Designing a minibinder against a Streptacidiphilus oxidase family protein

The target is a pyridoxamine 5'-phosphate oxidase family protein from Streptacidiphilus. Its site is mostly beta strands, bordered by loops and helical segments.

Target sequence: MTTLPAQHLDRADALDLLATARTGRVIYTVAAMPAVWPSFFQVAPDGGVLLRTPAGSEPARAVGGTLVAFEADRLDDDGGGWCVTLLGRAVVSAGDGATGAVEIHILPEAVHGRLFPALADG

The starting binder, 91 residues in four helices: SSKAILKWLKEQFEEMLEDGEEEAVEVMKRFMDDVRKVSKMSKEEFREEYEKIYGKELTDEEVDEMYEESLENQEEYDEAFEELIELAKKR

Computed backbone of the complex, before any changes:
């Protein structure tokens, strides 16, 4: 399989693509030990990532006040698609107490997006 | 593996710097501040922090292995990111 070079997206285009996805993954560290947590999310009005997770979950306990990454992508069967990575400080706040969830808001401090062209027959 | 995730993170910062992302240096410095906290932890402080976050008890062997890995990860980040920060200063 041959990979083709990805095309860089500017910030506005990357955030527009991010808003079309419904799931992604939080990448964070605990004492320099990296972890990955999949989640549904929405793009917040500031362009950041807003997600909900159980209050006792690993990210709910670990990420507050730290810098984390969030990644979402779409890959089509032909290898084409896109990938957006957003890095920023995570703010954890109480959600609706009836659900037992917290909200995690990842600020859009740095945003990096790439387009992938379809793979050539090989 | 944790080494693959760390490599992926380093690549994200490097690409942001190459693309001229204005916030990349500041974001990278804040990330390194978070990571460097591990160099100030004793093994028992590491155990307490990890058990608090993951909600489970670790064996002595698990703590030994994970503490060693965490210090190795922090060292790898230090080496890679200091190089990237110095390159960004010379622009």
């Amino acid at each position: 399989m041959t990979t083709l070079p990805a095309q860089h997206l500017d910030r506005a285009d990357a955030l527009d693509l991010l808003a079309t996805a419904r799931t992604g993954r939080v990448i964070y560290t605990v004492a320099a030990m990296p972890a990955v947590w999949p989640s549904f999310f929405q793009v917040a009005p500031d362009g950041g990532v807003l997600l909900r997770t159980p209050a006792g979950s690993e990210p709910a306990r670990a990420v507050g006040g730290t810098l984390v990454a969030f990644e979402a992508d779409r890959l089509d069967d032909d290898g084409g698609g896109w990938c957006v990575t957003l890095l920023g400080r995570a703010v954890v706040s109480a959600g609706d107490g009836a659900t037992g969830a917290v909200e995690i808001h990842i600020l859009p401090e740095a945003v990096h997006g790439r387009l992938f062209p379809a793979l050539a027959d090989g | 593996s944790s080494k693959a995730i760390l490599k992926w993170l380093k690549e994200q910062f490097e690409e942001m710097l190459e693309d001229g992302e204005e916030e990349a240096v500041e974001v990278m410095k804040r990330f390194m501040d978070d990571v460097r906290k591990v160099s100030k932890m004793s093994k028992e402080e590491f155990r307490e922090e990890y058990e608090k976050i993951y909600g489970k008890e670790l064996t002595d062997e698990e703590v030994d292995e994970m503490y060693e890995e965490s210090l190795e990860n922090q060292e790898e980040y230090d080496e890679a990111f200091e190089e990237l920060i110095e390159l960004a200063k010379k622009r």

All structures and binding outcomes here are computed predictions, not measurements. Each design adds swaps to the current lead, which is initially the starting binder.

Q: Binder Q12 in helix 1 hydrogen-bonds to target T85, and S70 in helix 4 grazes target A31 to M33. If the Q12F, S70A design were made, would it lose grip?

A: Yes, its predicted grip loosens greatly. F12 meets target T85 and L87, A70 meets target M33, and binder M16 leaves target L87. The ring may crowd M16, though either swap could be responsible.

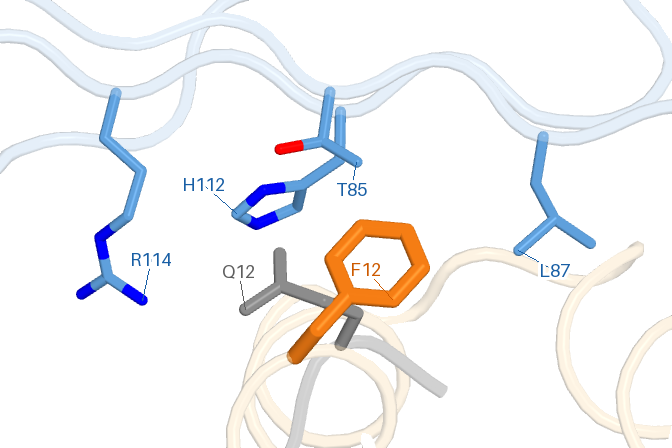
Q12F near target T85, L87, H112 and R114, with the old side chain gray, the new orange and target residues blue. Here and below, any dashes link polar atoms that lie close in one sampled model; the description keeps to bonds found in a majority of the models.

Q: Binder loop residue E21 brushes target V111, and I53 in helix 3 rests on target V30, R61 and A62. Will E21D with I53V let the binder engage more strongly?

A: Yes, more strongly in the prediction, and this becomes the current lead. D21 hydrogen-bonds to target H8 and lies against H112. V53 keeps target V30 and R61, adding a backbone hydrogen bond to the latter. Shorter side chains may seat better at either patch.

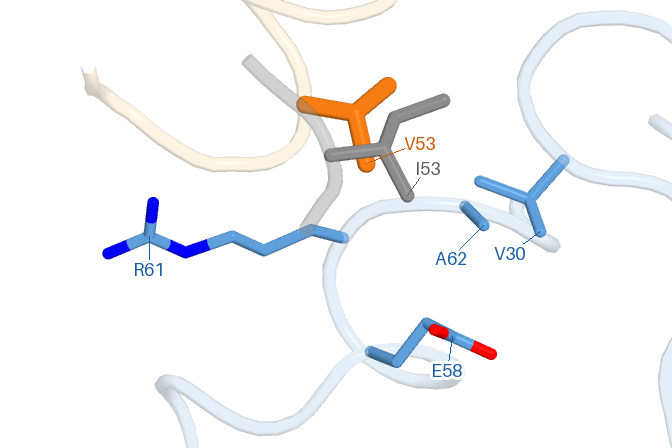
I53V beside target V30, E58, R61 and A62.

Q: In binder helix 2, E23 pairs with target R11 and D34 grazes target L67, while E69 in helix 4 has no lasting partner. Should E23S, D34K and E69K together bind worse than the current lead?

A: Yes, predicted binding is worse. K34 hydrogen-bonds to target T29, but S23 loses the salt bridge and K69 stays free. Removing three acids may be unfavorable near a site with several arginines.

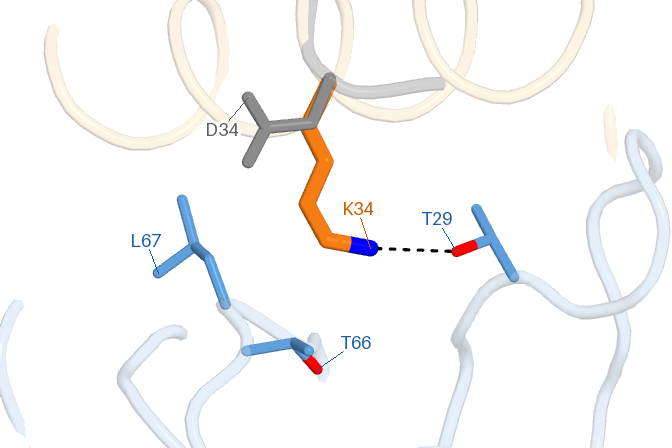
D34K beside target T29, T66 and L67.

Q: In binder helix 2, V27 contacts target L67, L87, E109 and A110, and R30 salt-bridges to target E109. Would taking V27F with R30K improve our hit?

A: No, it is a predicted setback. F27 keeps the same partners, K30 loses the bridge, and binder F31 leaves target L87. The new ring may crowd an already filled space.

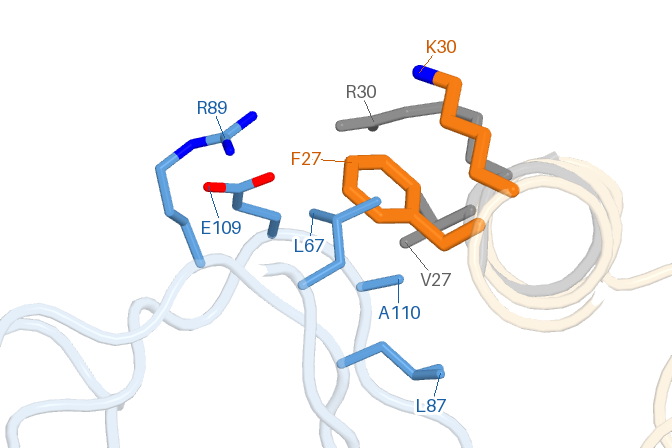
V27F and R30K near target L67, L87, R89, E109 and A110.

Q: Along binder helix 2, A24 skims target A110 and H112, R30 contacts target L67 and E109, and V38 touches target A32. Should A24Y, R30F, V38L count as a gain-of-binding design?

A: No, it is predicted to lose binding heavily. The binder cannot be placed reliably, so contacts offer no explanation. Added bulk may overfill this face.

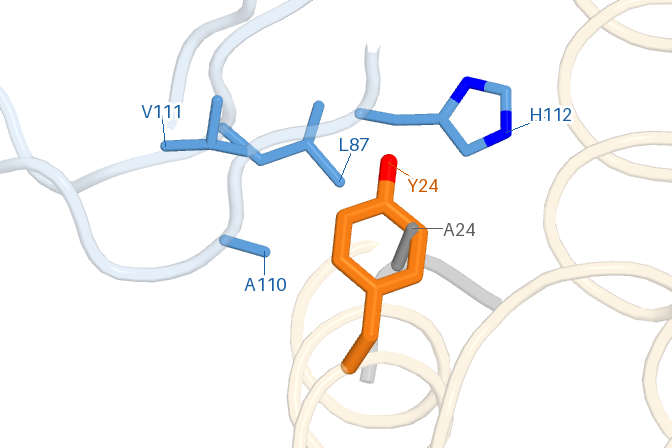
A24Y near target L87, A110, V111 and H112.

Q: In binder helix 3, F46 covers target A31 and A32, while Y54 touches target V30 and hydrogen-bonds to target E58. Would a design with F46H and Y54N lose grip?

A: Yes, its modelled grip loosens. H46 scarcely reaches target A31, and N54 makes only a backbone hydrogen bond to target R61. Lost hydrophobic packing is the likely cost.

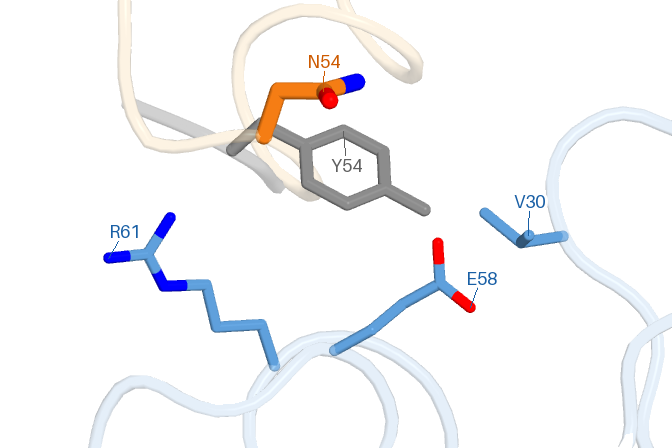
Y54N beside target V30, E58 and R61.

Q: In binder helix 1, W8 lies on target I27 and E71, Q12 bonds to target T85, and M16 touches target T85 and H112. Will W8K, Q12R and M16R strengthen engagement?

A: No, predicted engagement is far weaker, with no dependable placement. Three positive charges probably suit this partly nonpolar surface poorly, especially near target R114.

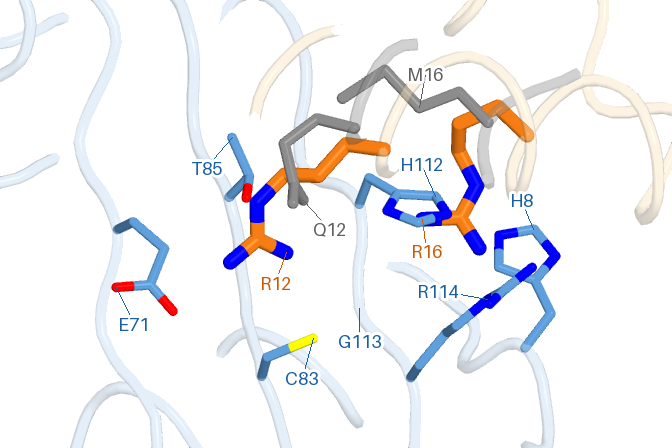
M16R and Q12R, overlaid on the earlier design's pose, near target E71, T85, H112 and R114.

Q: Binder Q12 bonds to target T85, and M28 in helix 2 leans on target L87. Should Q12R with M28T bind worse than the current lead?

A: No, predicted binding is about the same, and the lead stays. Both new residues only graze those partners, suggesting that neither old contact is essential.

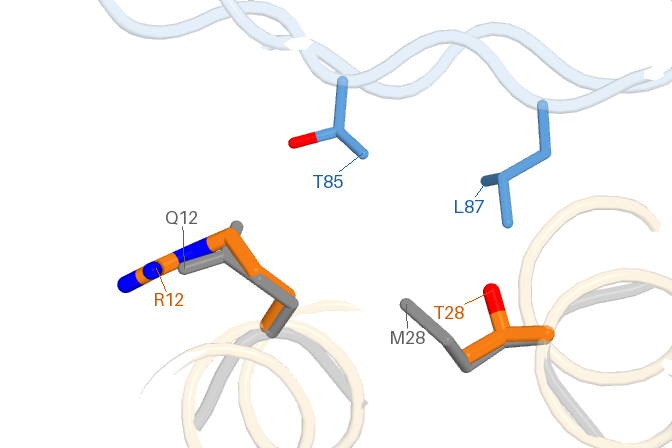
Q12R and M28T beside target T85 and L87.

Q: Binder D19 in helix 1 touches target H8, hydrogen-bonds to H112 and salt-bridges to R114. Binder R30 pairs with target E109. Would moving to D19M with R30Y improve our hit?

A: No, it is a large predicted setback, and the binder shifts position. M19 keeps only target H8, while Y30 lies against target R89. Methionine cannot replace the acid's polar bonds, which may explain part of the loss.

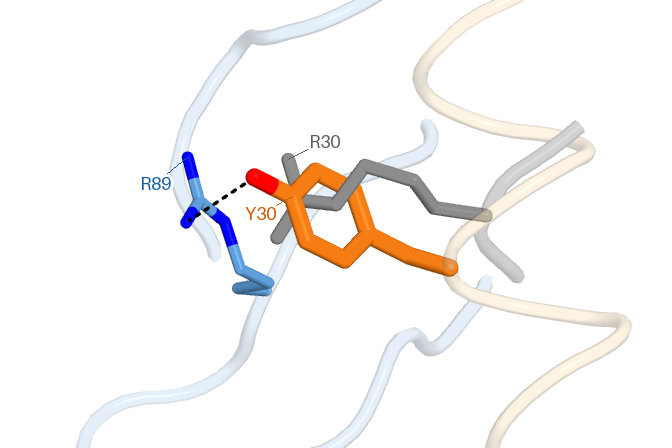
R30Y beside target R89, with the old binder overlaid on the new pose.

Q: Binder M28 touches target L87, and R30 contacts target L67 and E109 while sitting near the like-charged target R89. Should M28F, R30K be considered a gain-of-binding design?

A: Yes, it gains predicted binding and becomes the current lead. F28 rests on target L87, K30 drops the E109 bridge, and binder D34 pairs with target R89. Since R30K also appears in an earlier setback, the ring against leucine is the likelier help, though it is not tested alone.

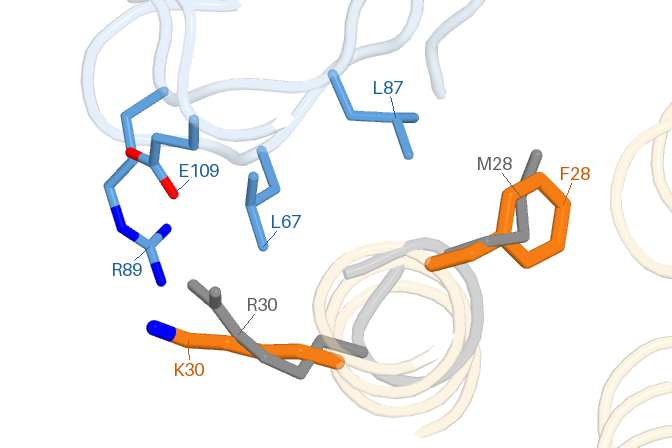
R30K and M28F near target L67, L87, R89 and E109.

Q: In binder helix 1, I5 nestles against target P34, A35 and V36, and E15 salt-bridges to target R114. If I5R and E15D were made, would the binder lose grip?

A: Yes, its predicted grip loosens sharply. R5 keeps only target V36, and D15 retains the bridge but loses a backbone hydrogen bond. Arginine probably fits the nonpolar patch poorly.

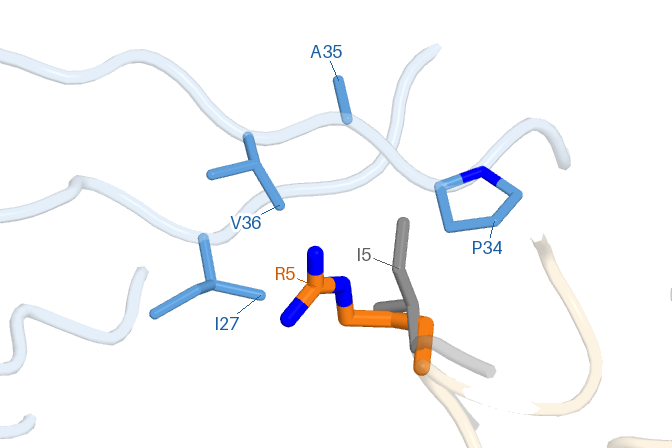
I5R near target I27, P34, A35 and V36.

Q: In binder helix 2, V35 touches target T29 and S39 touches target A32, while K89 in helix 4 has no regular partner. Will V35Q, S39A and K89E let the binder engage more strongly?

A: Yes, predicted engagement is stronger, and all three carry forward. Q35 meets target Y28 and hydrogen-bonds to target T29 and the backbones of T29 and L67. A39 keeps target A32, and E89 stays free. An amide satisfying exposed strand backbone plausibly helps, but no swap is isolated.

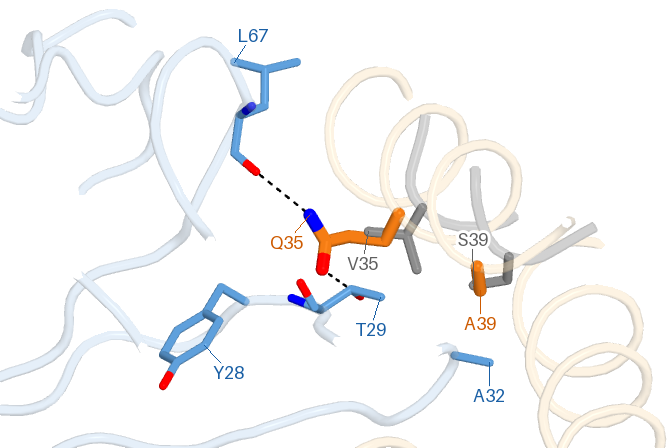
V35Q and S39A near target Y28, T29, A32 and L67.

Q: In binder helix 4, V63 makes no lasting contact and S70 skims target A32. Should V63L with S70G bind worse than the current lead?

A: No, it is predicted to bind about equally and is not kept. L63 stays free and G70 still skims target A32, so these swaps probably change little at the interface.

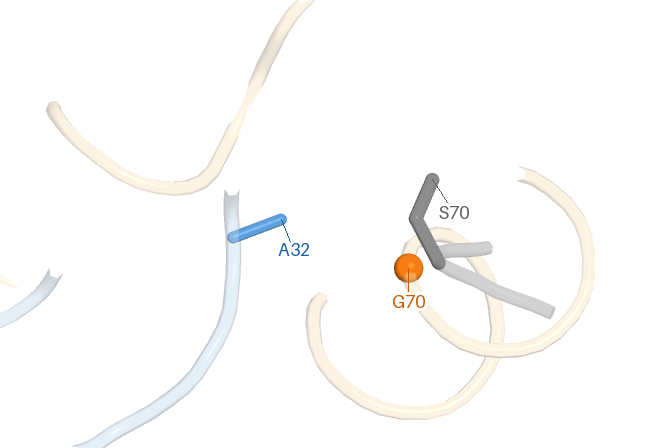
S70G beside target A32.

Q: Binder A24 grazes target L87, A110 and H112, V53 sits on target V30, E58 and R61, and N73 in helix 4 brushes target A32 and M33. Would adopting A24R, V53P and N73L improve our hit?

A: No, the predicted setback is large, and no trustworthy pose emerges. Proline may distort helix 3, and arginine may be too big for position 24.

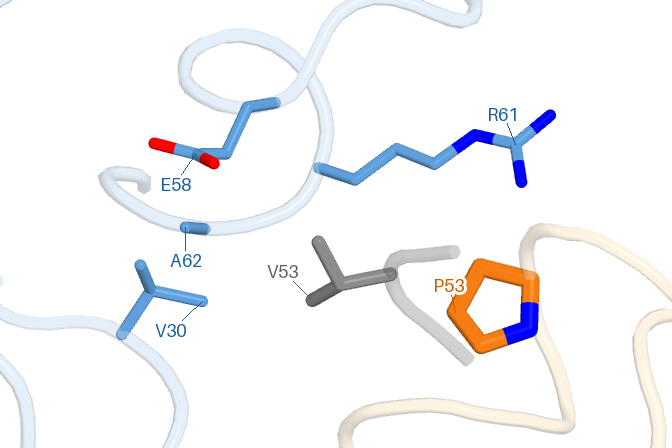
V53P, overlaid on the earlier design's pose, near target V30, E58, R61 and A62.

Q: Binder D21 hydrogen-bonds to target H8, Y54 does so to target E58, and N73 brushes target A32 and M33. Is D21E, Y54F, N73I a gain-of-binding design?

A: No, predicted binding falls steeply. E21 keeps its partners and I73 stays marginal, while F54 meets target V30 and E58 without the hydrogen bond. The missing hydroxyl may matter, but the contacts hardly explain so large a drop.

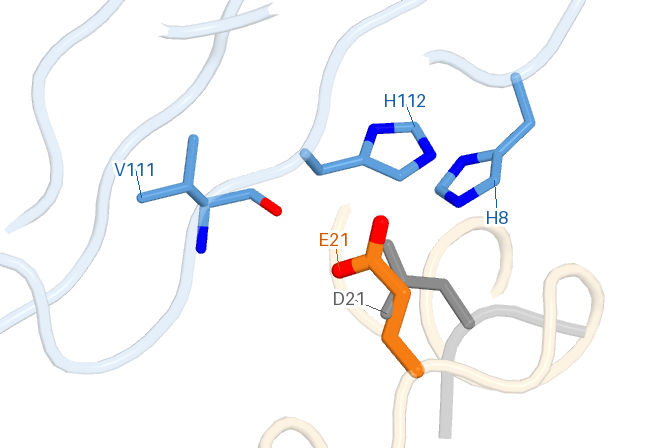
D21E near target H8, V111 and H112.

Q: Binder S2 in helix 1 touches target P34, and binder D34 bonds to the backbone of target L67. Would an S2A, D34E design lose grip?

A: No, its predicted grip holds about level, and the lead is unchanged. A2 adds target M33, and E34 trades the backbone bond for a salt bridge with target R89, perhaps an even exchange.

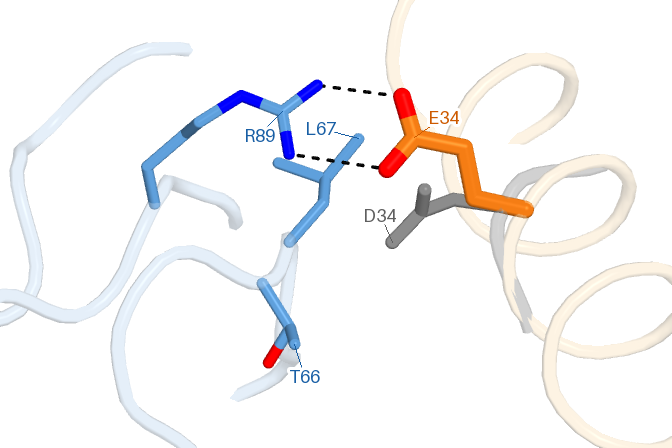
D34E beside target T66, L67 and R89.

Q: Binder K30 grazes target L67, A39 touches target A32, and F46 covers target A31. Will K30S, A39D and F46W strengthen engagement?

A: No, modelled engagement is much weaker. S30 stays marginal and W46 hydrogen-bonds to the backbone of target A31, but D39 loses contact. Charge or extra bulk beside this alanine loop may be to blame.

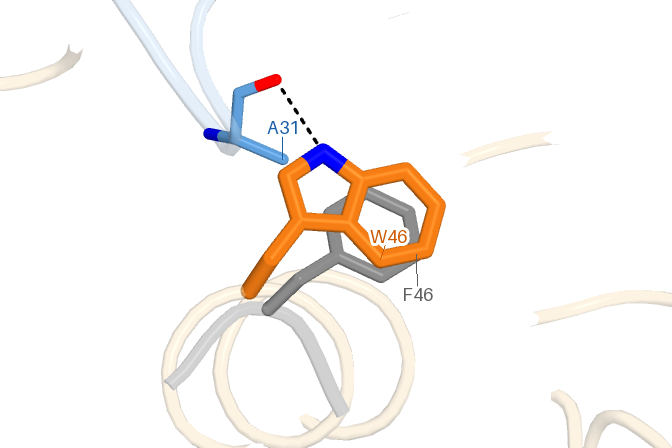
F46W beside target A31.

Q: In binder helix 3, F46 covers target A31 and E49 hydrogen-bonds to that residue's backbone. Should F46E with E49L bind worse than the current lead?

A: Yes, far worse by prediction. Both new residues touch target A31, but the ring and the hydrogen bond are gone. Exchanging the polar and nonpolar roles probably mismatches the loop.

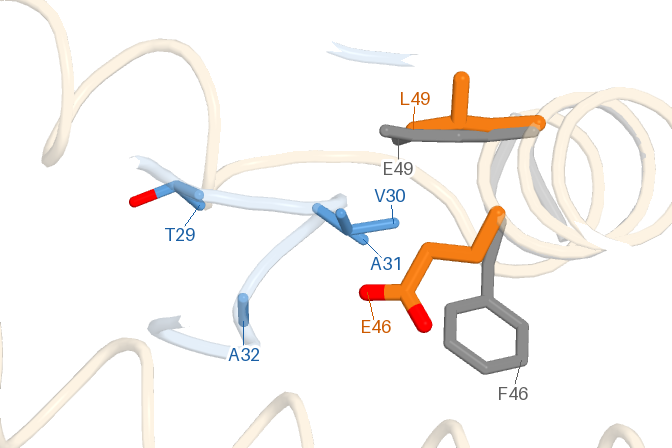
E49L and F46E near target T29, V30, A31 and A32.

Q: Binder F31 in helix 2 sits among target L67, V68, A69 and L87, and S70 skims target A32. Would switching to F31W with S70D improve our hit?

A: No, it is a major predicted setback. W31 keeps only target L67, bonding to its backbone, and D70 grazes target A31 to M33. Tryptophan may be too large for the hollow, and the new charge may also hurt.

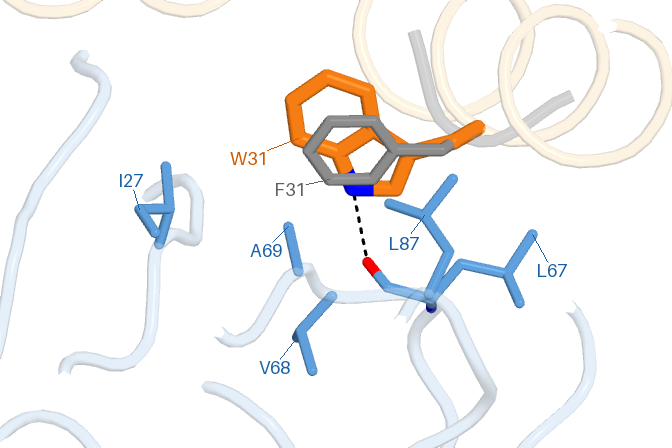
F31W among target I27, L67, V68, A69 and L87.

The best design carries E21D, M28F, R30K, V35Q, S39A, I53V and K89E. It is predicted to bind far better than the start, with a confidently modelled interface.

Final sequence: SSKAILKWLKEQFEEMLEDGDEEAVEVFKKFMDDQRKVAKMSKEEFREEYEKVYGKELTDEEVDEMYEESLENQEEYDEAFEELIELAEKR

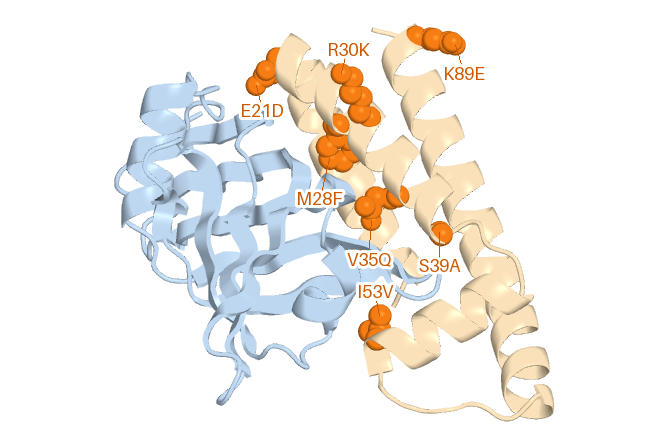
The final complex, with the target pale blue, the binder pale orange and side chains that differ from the start as orange spheres.

The predictions favor well-fitted hydrophobic side chains across the strands: binder I5 on target P34 to V36, W8 and L9 on target I27, and V27, F28 and F31 around target L87. Beside these, they favor an amide at binder position 35 that bonds to strand backbone.

At one edge, they favor the binder acids E15, E18, D19 and D21 facing target H8, H112 and R114. At the other, they favor a small A39, an aromatic F46 and a hydrogen-bonding E49 around target A31 and A32, with a compact V53 near target R61 and a tyrosine at 54 reaching target E58.

Because the swaps come in groups, the cautions are inferences. The predictions argue against positive charge on helix 1's hydrophobic face, extra bulk at binder positions 24, 27 and 31, proline in helix 3, and acids at binder positions 39, 46 or 70 beside the target's alanine loop.